A binder for this site on the glutamine-binding lipoprotein GlnH of Actinomycetes must meet several kinds of chemistry at once. A proline-rich loop leads into a strand of valine and isoleucine, and arginines and glutamates lie around them. The problem is to cover the nonpolar surface while satisfying the nearby charges and backbone groups.

Target sequence: MARDIFGVPSHVEYRILSAAERVTALQKSQVDIVVKTMSITCERRKLVNFSTVYLDANQRILAPRDSPITKVSDLSGKRVCVARGTTSLRRIREIAPPPVIVSVVNWADCLVALQQREIDAVSTDDTILAGLVEEDPYLHIVGPDMADQPYGVGINLDNTGLVRFVNGTLERIRNDGTWNTLYRKWLTVLGPAPAPPTPRYVD

Starting antibody Fv: VH: QVQLQQPGAELVKPGASVKLSCKASGYDFTELDMHWVKQRPGRGLEWIGRIYPGSGVTAYNEKFKSKATLTVDKPSSTAYMALSSLTSADSAVYYCARIDDTYYPAFDYWGQGTTLTVSS VL: QAVVTQESALTTSPGETVTLTCRSSTGADARRLLPNWVQEKPDHLFTGLIGGTTNRVPGVPARFSGSLIGDKAALTITGGQTEDEAIYFCALFLNSDWVFGGGTKLTVL

A model of the two together, with the target as the first chain:
């Protein structure tokens, strides 16, 4: 969970947004930035600005350790939970034969449904699944990378100065060891820390 | 105002094929699965299959795999079910129904059904 | 093949509470089967009521509630009304298929 990547406790007001609310809140200037696991896509770039990539995530599968589910094809005909307003939902709808989808506002509700055995698996970004595994170690992340999820900081289209400021902050974090420290603190369930993502500036 | 519009009736001869339509309005047709259900008196409801209009991916009840073919036309927001090699056992009311999976999946909106009569 | 079993008919009166049940012939816990409740009124008028165990479709009156009774899915109508006279179908997700029950004819006298 990289929601506190920038760790600026003063002068910051936090708002809780659903995945579906992120773009509209930026467009209407209800928030200045969105850090919440927001994948950069061509569709979203038409609506908001993005920083450089700060984390390369990939979509995977979460299931109980005793589950026979280990690969994408095992999801066919199963009950799969995803969060609305995410790229993960589109990918799951395309599995053939398709799973039955349960879509939720917050992916934490997928954890509850999985624990209550109302669904068979959760599929979303491995970074999000890592947080769920920390909450319930009986679960594990399985299957291959299913869809690339490059995260960027979302910023209002009209505020290009803030884009440059955020990119400068990300560059400092990559270069001073902070990126590696945060990864090791929060994401080690995914394996050893990789190199920080190389900056890719988008117009 | 979600609406699923189906023709009221179809009359066809044994051995022929028919293509039943379901025109959706009031929501983004490409976002949600469309399901098809058969109703005969005394036999209740039988699930035929589903199609995701966004990609065209289908799943079928095994009983209907050789009978039914599901397709969509995205520009017209219309789902289709083709039934082949019709017999009197295919005489029934056929419904399209949407599943809303905004939380747990629910068959929330249904068409009024097409009454198919297979008669010589 | 798995079948879904419902009461064939129930009778109630306006203002009374009635509960319909739905189970799989396999004995599987309905919690795991994504239960659905659908109402059929005359002239093939179908309306979804409940998806999952408890989740009411938006716009469905609050007198309709979903629950579990043991391994069965249940639909309760609290304070039934004359317009609630209908056939109520349950569907369960079994072996990658949706399976409908035979329907419960509810008479409101």
């Amino acid at each position: 969970m990289a929601r506190d990547i920038f760790g600026v406790p003063s002068h910051v007001e936090y708002r809780i947004l659903s995945a579906a609310e992120r773009v509209t809140a930026l467009q209407k200037s209800q928030v200045d930035i969105v850090v919440k696991t927001m994948s950069i896509t061509c569709e979203r770039r038409k609506l908001v600005n993005f920083s450089t990539v700060y984390l390369d995530a990939n979509q995977r599968i979460l299931a109980p350790r005793d589950s026979p589910i280990t690969k994408v094809s095992d999801l066919s005909g199963k009950r799969v939970c995803v969060a609305r307003g995410t790229t993960s939902l589109r990918r799951i709808r395309e599995i053939a034969p398709p799973p039955v989808i349960v879509s939720v506002v917050n992916w934490a509700d997928c954890l509850v449904a999985l624990q209550q055995r109302e669904i068979d698996a959760v599929s979303t970004d491995d970074t999000i699944l890592a947080g769920l595994v920390e909450e319930d170690p009986y679960l594990h992340i399985v299957g291959p990378d299913m869809a690339d999820q490059p995260y960027g900081v979302g910023i209002n289209l009209d505020n290009t100065g803030l884009v440059r400021f955020v990119n400068g902050t990300l560059e400092r974090i990559r270069n001073d060891g902070t990126w590696n420290t945060l990864y090791r603190k929060w994401l080690t369930v995914l394996g050893p820390a990789p190199a920080p993502p190389t900056p890719r500036y988008v117009d | 105002q979600v609406q699923l519009q189906q023709p009221g009736a179809e009359l066809v001869k044994p051995g022929a094929s028919v293509k039943l339509s379901c025109k959706a309005s009031g929501y983004d047709f490409t976002e949600l699965d469309m399901h098809w259900v058969k109703q005969r008196p005394g036999r209740g409801l039988e699930w035929i299959g589903r199609i995701y209009p966004g990609s065209g991916v289908t799943a079928y009840n095994e009983k209907f795999k050789s009978k039914a073919t599901l397709t969509v036309d995205k520009p017209s927001s219309t789902a289709y079910m083709a039934l082949s090699s019709l017999t009197s056992a295919d005489s029934a009311v056929y419904y399209c129904a949407r599943i809303d999976d905004t939380y747990y999946p629910a068959f929330d909106y249904w068409g009024q059904g097409t009454t198919l009569t297979v008669s010589s | 093949q798995a079948v879904v079993t419902q009461e064939s008919a129930l009778t109630t009166s306006p203002g009374e509470t009635v509960t319909l049940t739905c189970r799989s012939s396999t004995g599987a816990d309905a919690r795991r089967l994504l239960p659905n409740w659908v109402q059929e009124k005359p002239d093939h008028l179908f309306t979804g009521l409940i998806g999952g165990t408890t989740n009411r479709v938006p716009g469905v009156p609050a007198r309709f509630s979903g629950s579990l009774i043991g391994d069965k899915a249940a639909l309760t109508i609290t304070g039934g009304q004359t317009e609630d006279e209908a056939i109520y179908f349950c569907a369960l997700f079994l072996n990658s298929d949706w399976v409908f029950g035979g329907g419960t004819k509810l008479t409101v006298l």

HC and LC denote the antibody's heavy and light chains, each numbered sequentially. Every structure and every effect on binding described here is computed, not measured.

In the starting design, our first lead, CDR-H3 lies along the target strand V100 to S103. CDR-H2 covers target A96 and P98, and the light chain reaches target G77, R79, R117 and E118.

## Round 1: HC D101 and Y104

The binder with HC D101->E and HC Y104->N is predicted to underperform the current lead by a wide margin. In the lead, these CDR-H3 residues reach opposite charges: HC D101 forms a salt bridge with target R93, while HC Y104 hydrogen-bonds to target E118 and rests against target V102. The variant has no reliable placement, and neither mutation can be blamed individually from this round.

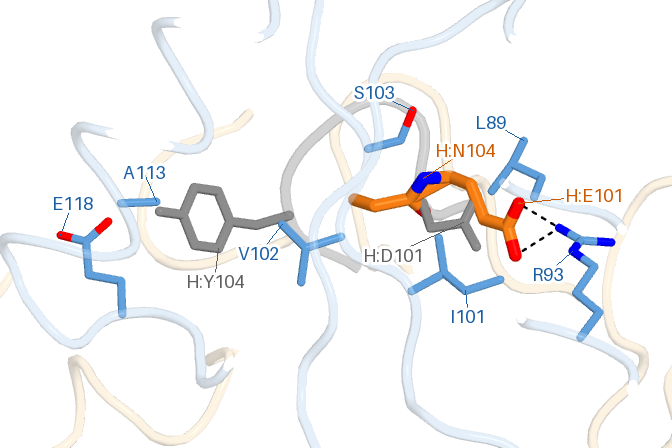
HC D101->E and HC Y104->N near target R93, V102 and E118, with old side chains gray, new ones orange and target residues blue. In every panel, a dashed line is a polar contact in that particular model; the text follows the consensus of the predictions, so the two can differ.

## Round 2: HC D101 and LC L34

With HC D101->N and LC L34->I, predicted affinity worsens sharply. Asparagine keeps aspartate's shape but lacks the charge that pairs with target R93. In CDR-L1, isoleucine moves the branch point of a leucine that leans on target R79 and V100. Both changes look conservative, yet together they leave the binding geometry uncertain.

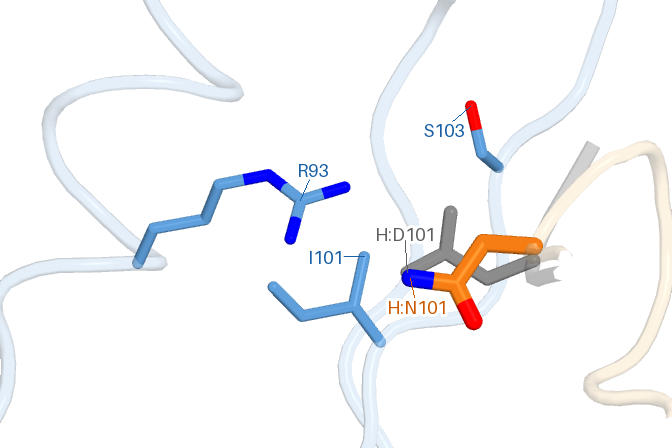
HC D101->N beside target R93, I101 and S103.

## Round 3: HC T102 and P105

From what the model says, HC T102->W with HC P105->V likely diminishes binding greatly. The threonine touches target R84 and hydrogen-bonds to it through the backbone, while the proline sits against target V100. No convincing complex emerges. Tryptophan's bulk or the loss of proline's constraint on CDR-H3 could be responsible.

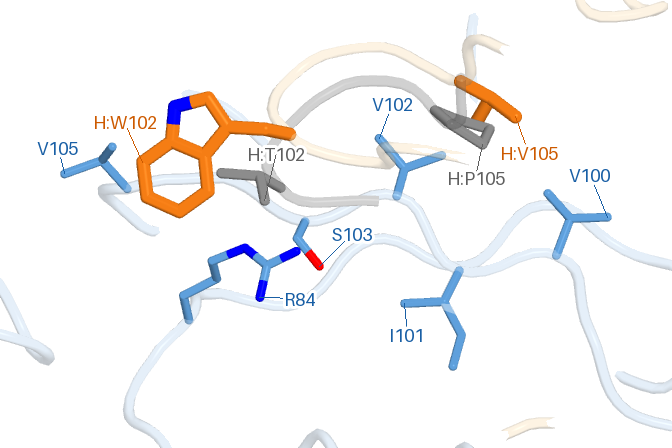
HC T102->W and HC P105->V near target R84, V100 and V102.

## Round 4: HC D101

If the binder takes on HC D101->E alone, its engagement with the target will likely be severely impaired. This mutation is therefore enough to reproduce the loss of a defined pose in round 1. Aspartate pairs with target R93, touches target I101 and makes backbone hydrogen bonds with target S103. Glutamate keeps the charge, but its extra methylene may misplace the carboxylate.

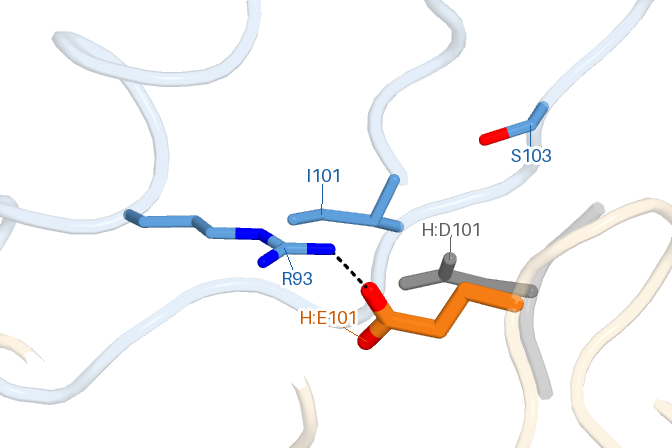
HC D101->E with target R93, I101 and S103.

## Round 5: HC Y104 and LC L34

For binding to the target, HC Y104->K with LC L34->F is predicted to be about neutral. Lysine replaces tyrosine's hydrogen bond to target E118 with a salt bridge but gives up target V102. Phenylalanine picks up that valine while still touching target R79 and V100. The mutations may compensate for each other. Added contacts, including a salt bridge from LC R32 to target D120, bring no clear net gain, so the lead stays.

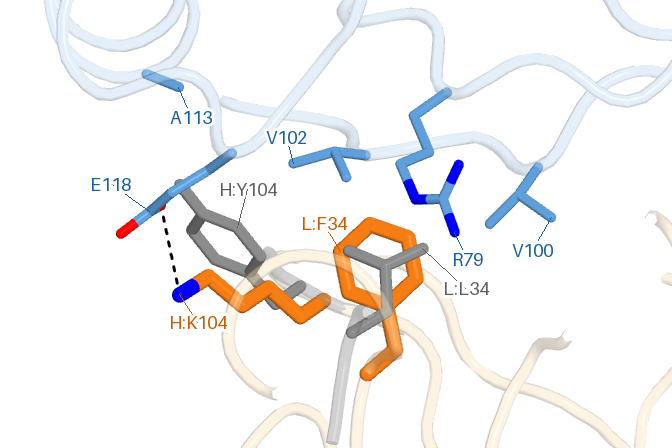
LC L34->F and HC Y104->K among target R79, V100, V102 and E118.

## Round 6: HC P105

The binder with HC P105->I is expected to fall far short of the current lead. Isoleucine is nonpolar and might seem a good partner for target V100, but the variant finds no dependable position. Proline's ring also restricts the backbone, which may help hold CDR-H3 against the target strand.

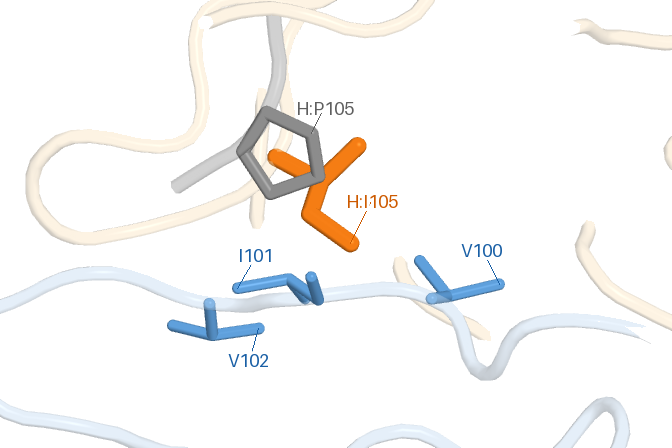
HC P105->I next to target V100, I101 and V102.

## Round 7: HC P105

With HC P105->Y, computed affinity drops steeply. A large aromatic side chain replaces the compact ring touching target V100, and the complex is no longer well defined. Crowding may add to the cost of freeing the backbone.

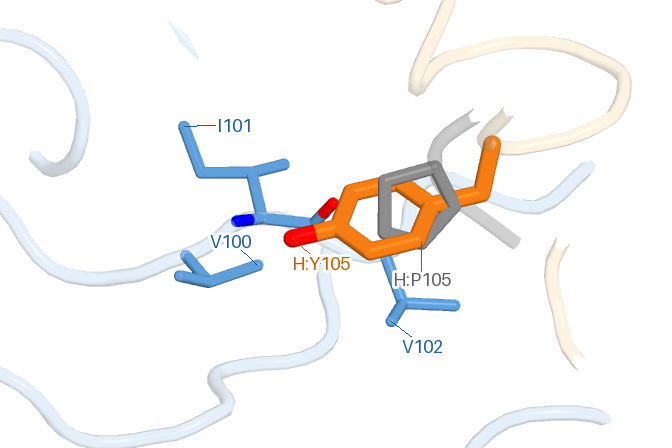
HC P105->Y laid onto the earlier design's pose, near target V100 and V102.

## Round 8: HC D33

According to the model, HC D33->G likely weakens binding substantially. This CDR-H1 aspartate only grazes target R93, so direct contacts do not explain why the variant loses its placement. Its charge may attract the arginine from a distance, or glycine may loosen the loop.

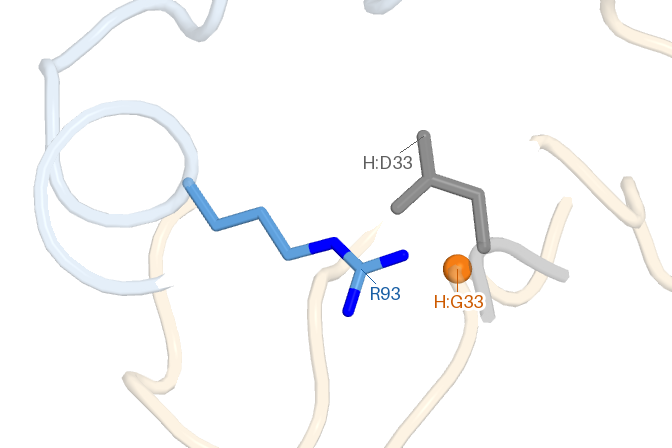
HC D33->G near target R93.

## Round 9: HC T102

If the binder takes on HC T102->S, its engagement will likely be enhanced. Serine lacks threonine's methyl group and loses the packing against target R84, but the backbone hydrogen bond survives. Meanwhile, in CDR-L3, LC F93 reaches target R79 and LC S96 hydrogen-bonds to the backbone of target G77. The smaller residue may let the whole Fv settle more comfortably. This variant becomes the current lead.

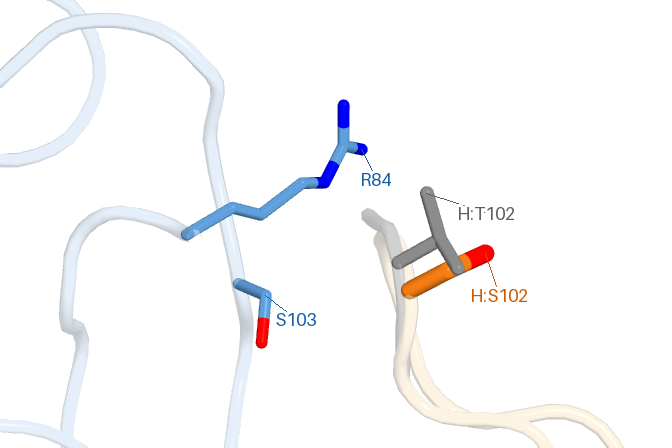
HC T102->S beside target R84 and S103.

## Round 10: HC D101

For predicted binding, HC D101->Y is detrimental. Tyrosine retains the contact with target I101 and a backbone hydrogen bond to target S103, but cannot form the salt bridge with target R93. HC Y52 gains a hydrogen bond to that arginine and HC P105 reaches target V102, yet these apparently do not offset the change.

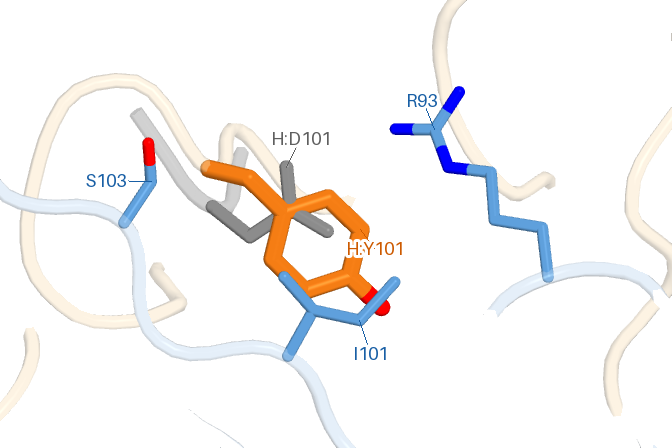
HC D101->Y with target R93, I101 and S103.

## Round 11: LC L34

The binder with LC L34->D is predicted to bind far more weakly than the current lead. Although aspartate could in principle pair with target R79, no credible pose results. Leucine also covers target V100, and burying a carboxylate against that nonpolar surface is probably costly.

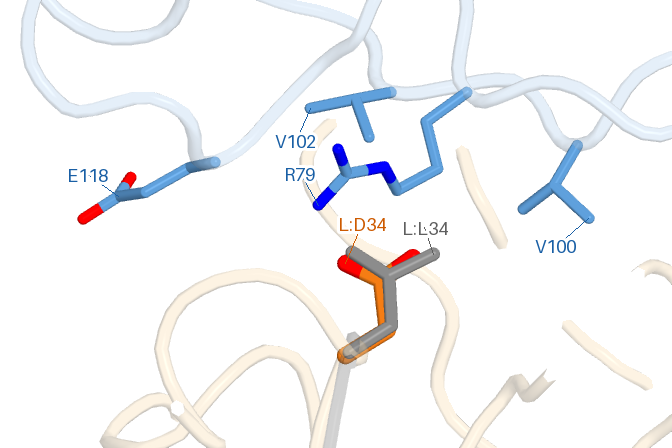
LC L34->D laid onto the earlier design's pose, near target R79 and V100.

## Round 12: HC P105

With HC P105->F, modelled affinity falls heavily. As with tyrosine, the fit against target V100 gives way to an uncertain complex, so tyrosine's hydroxyl is unlikely to be the problem. The replacements so far all remove proline's backbone constraint and change its compact shape.

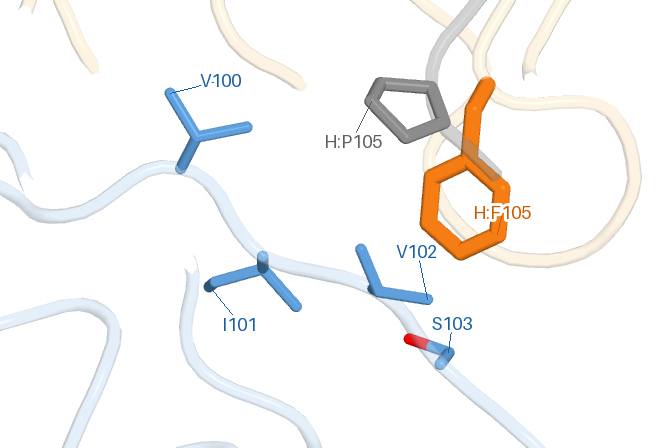
HC P105->F laid onto the earlier design's pose, beside target V100 and V102.

## Round 13: HC D101

The model suggests that HC D101->G likely diminishes binding. Without a side chain, the position loses both the salt bridge to target R93 and the packing on target I101, and merely brushes target R84 and S103. In CDR-H2, HC R50 also loses its hydrogen bond to the backbone of target P99. Glycine probably leaves this spot underfilled.

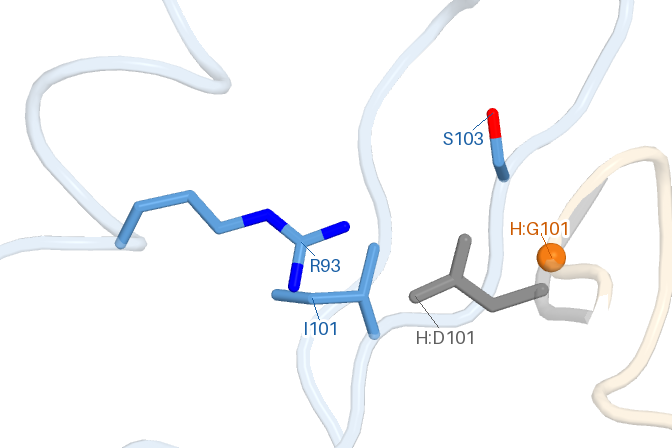
HC D101->G near target R93, I101 and S103.

## Round 14: HC R50 and LC R32

If the binder takes on HC R50->W and LC R32->G, its engagement is expected to strengthen. Tryptophan trades the hydrogen bond to target P99 for packing across both target P98 and P99, and aromatic faces generally suit proline rings. In CDR-L1, glycine removes a positive charge close to target R117 while keeping the backbone hydrogen bond to target R79.

HC D33 now forms a salt bridge with target R93, and LC R31 touches target Q116. Either mutation could supply the gain, and both pass into the new lead.

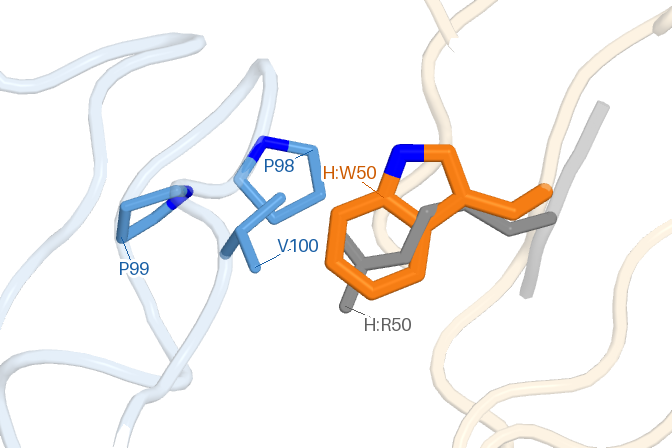
HC R50->W by target P98, P99 and V100.

## Round 15: HC Y104 and LC G32

For binding, HC Y104->I with LC G32->L is predicted to be strongly detrimental. Isoleucine cannot offer target E118 a polar partner, as tyrosine and lysine do. Leucine puts bulk back where the LC backbone bonds to target R79, although arginine fits there in earlier designs. The variant lacks a trustworthy pose, and the two effects cannot be separated.

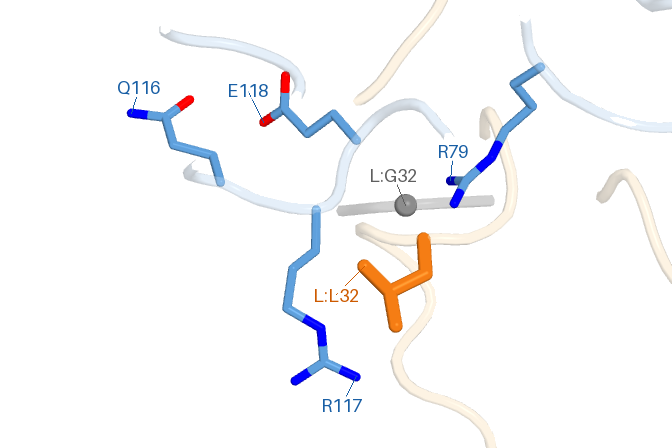
LC G32->L near target R79, Q116, R117 and E118.

## Round 16: HC S55 and D101

The binder with HC S55->A and HC D101->I is predicted to outbind the current lead. In CDR-H2, alanine gives up serine's hydrogen bond to the backbone of target R93. Isoleucine gives up the salt bridge to that arginine but keeps the packing on target I101 and the backbone bond to target S103. LC R31 no longer touches target Q116.

These losses do not explain the gain. With HC D33 now pairing with target R93, position HC 101 may be free to favor a snug nonpolar fit. Neither mutation is tested alone, and both are kept.

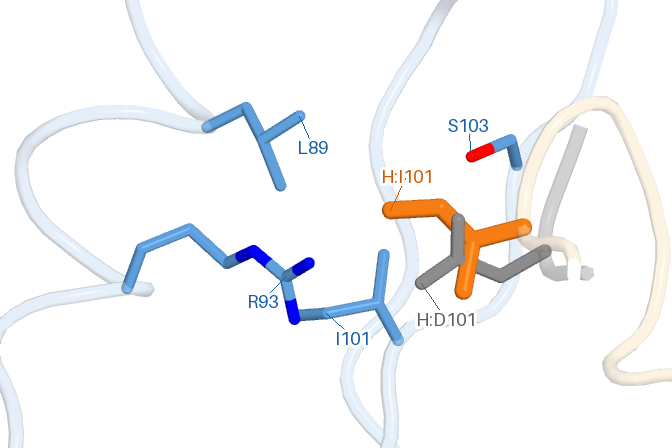
HC D101->I among target L89, R93, I101 and S103.

## What the site asks of a binder

The best design carries HC R50->W, S55->A, D101->I and T102->S, with LC R32->G. It is predicted to bind far better than the starting design, although its modelled interface is only moderately certain.

Final sequence: VH: QVQLQQPGAELVKPGASVKLSCKASGYDFTELDMHWVKQRPGRGLEWIGWIYPGAGVTAYNEKFKSKATLTVDKPSSTAYMALSSLTSADSAVYYCARIDISYYPAFDYWGQGTTLTVSS VL: QAVVTQESALTTSPGETVTLTCRSSTGADARGLLPNWVQEKPDHLFTGLIGGTTNRVPGVPARFSGSLIGDKAALTITGGQTEDEAIYFCALFLNSDWVFGGGTKLTVL

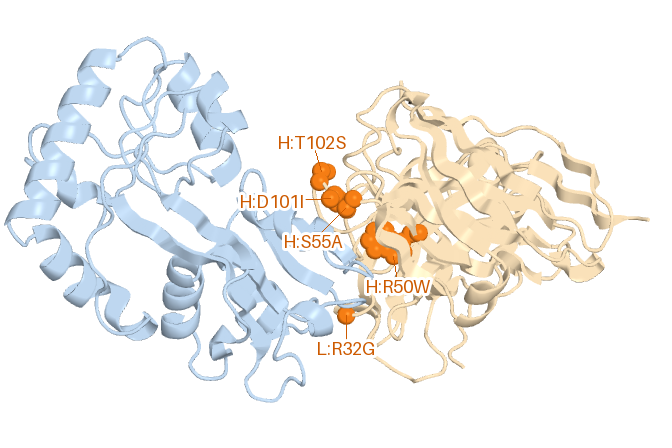
The final complex, with the target pale blue, the binder pale orange and side chains that differ from the start as orange spheres.

The predictions favor a CDR-H3 that follows the target strand, with backbone bonds from HC 101 and Y103 to target S103. They favor small serine at HC 102 beside target R84, proline at HC 105 over target V100 and V102, and a side chain at HC 104 that can bond to target E118. At HC 101, aspartate suits the earlier designs, while isoleucine serves alongside HC A55 once HC D33 pairs with target R93.

Around this core, they favor keeping HC D33 and a nonpolar leucine at LC 34, or perhaps phenylalanine. Tryptophan at HC 50 over the target prolines and glycine at LC 32 near target R117 are favored as a pair. The predictions argue against replacing HC P105, removing the HC D33 side chain, placing an acid at LC 34, or putting glutamate, tyrosine or glycine at HC 101.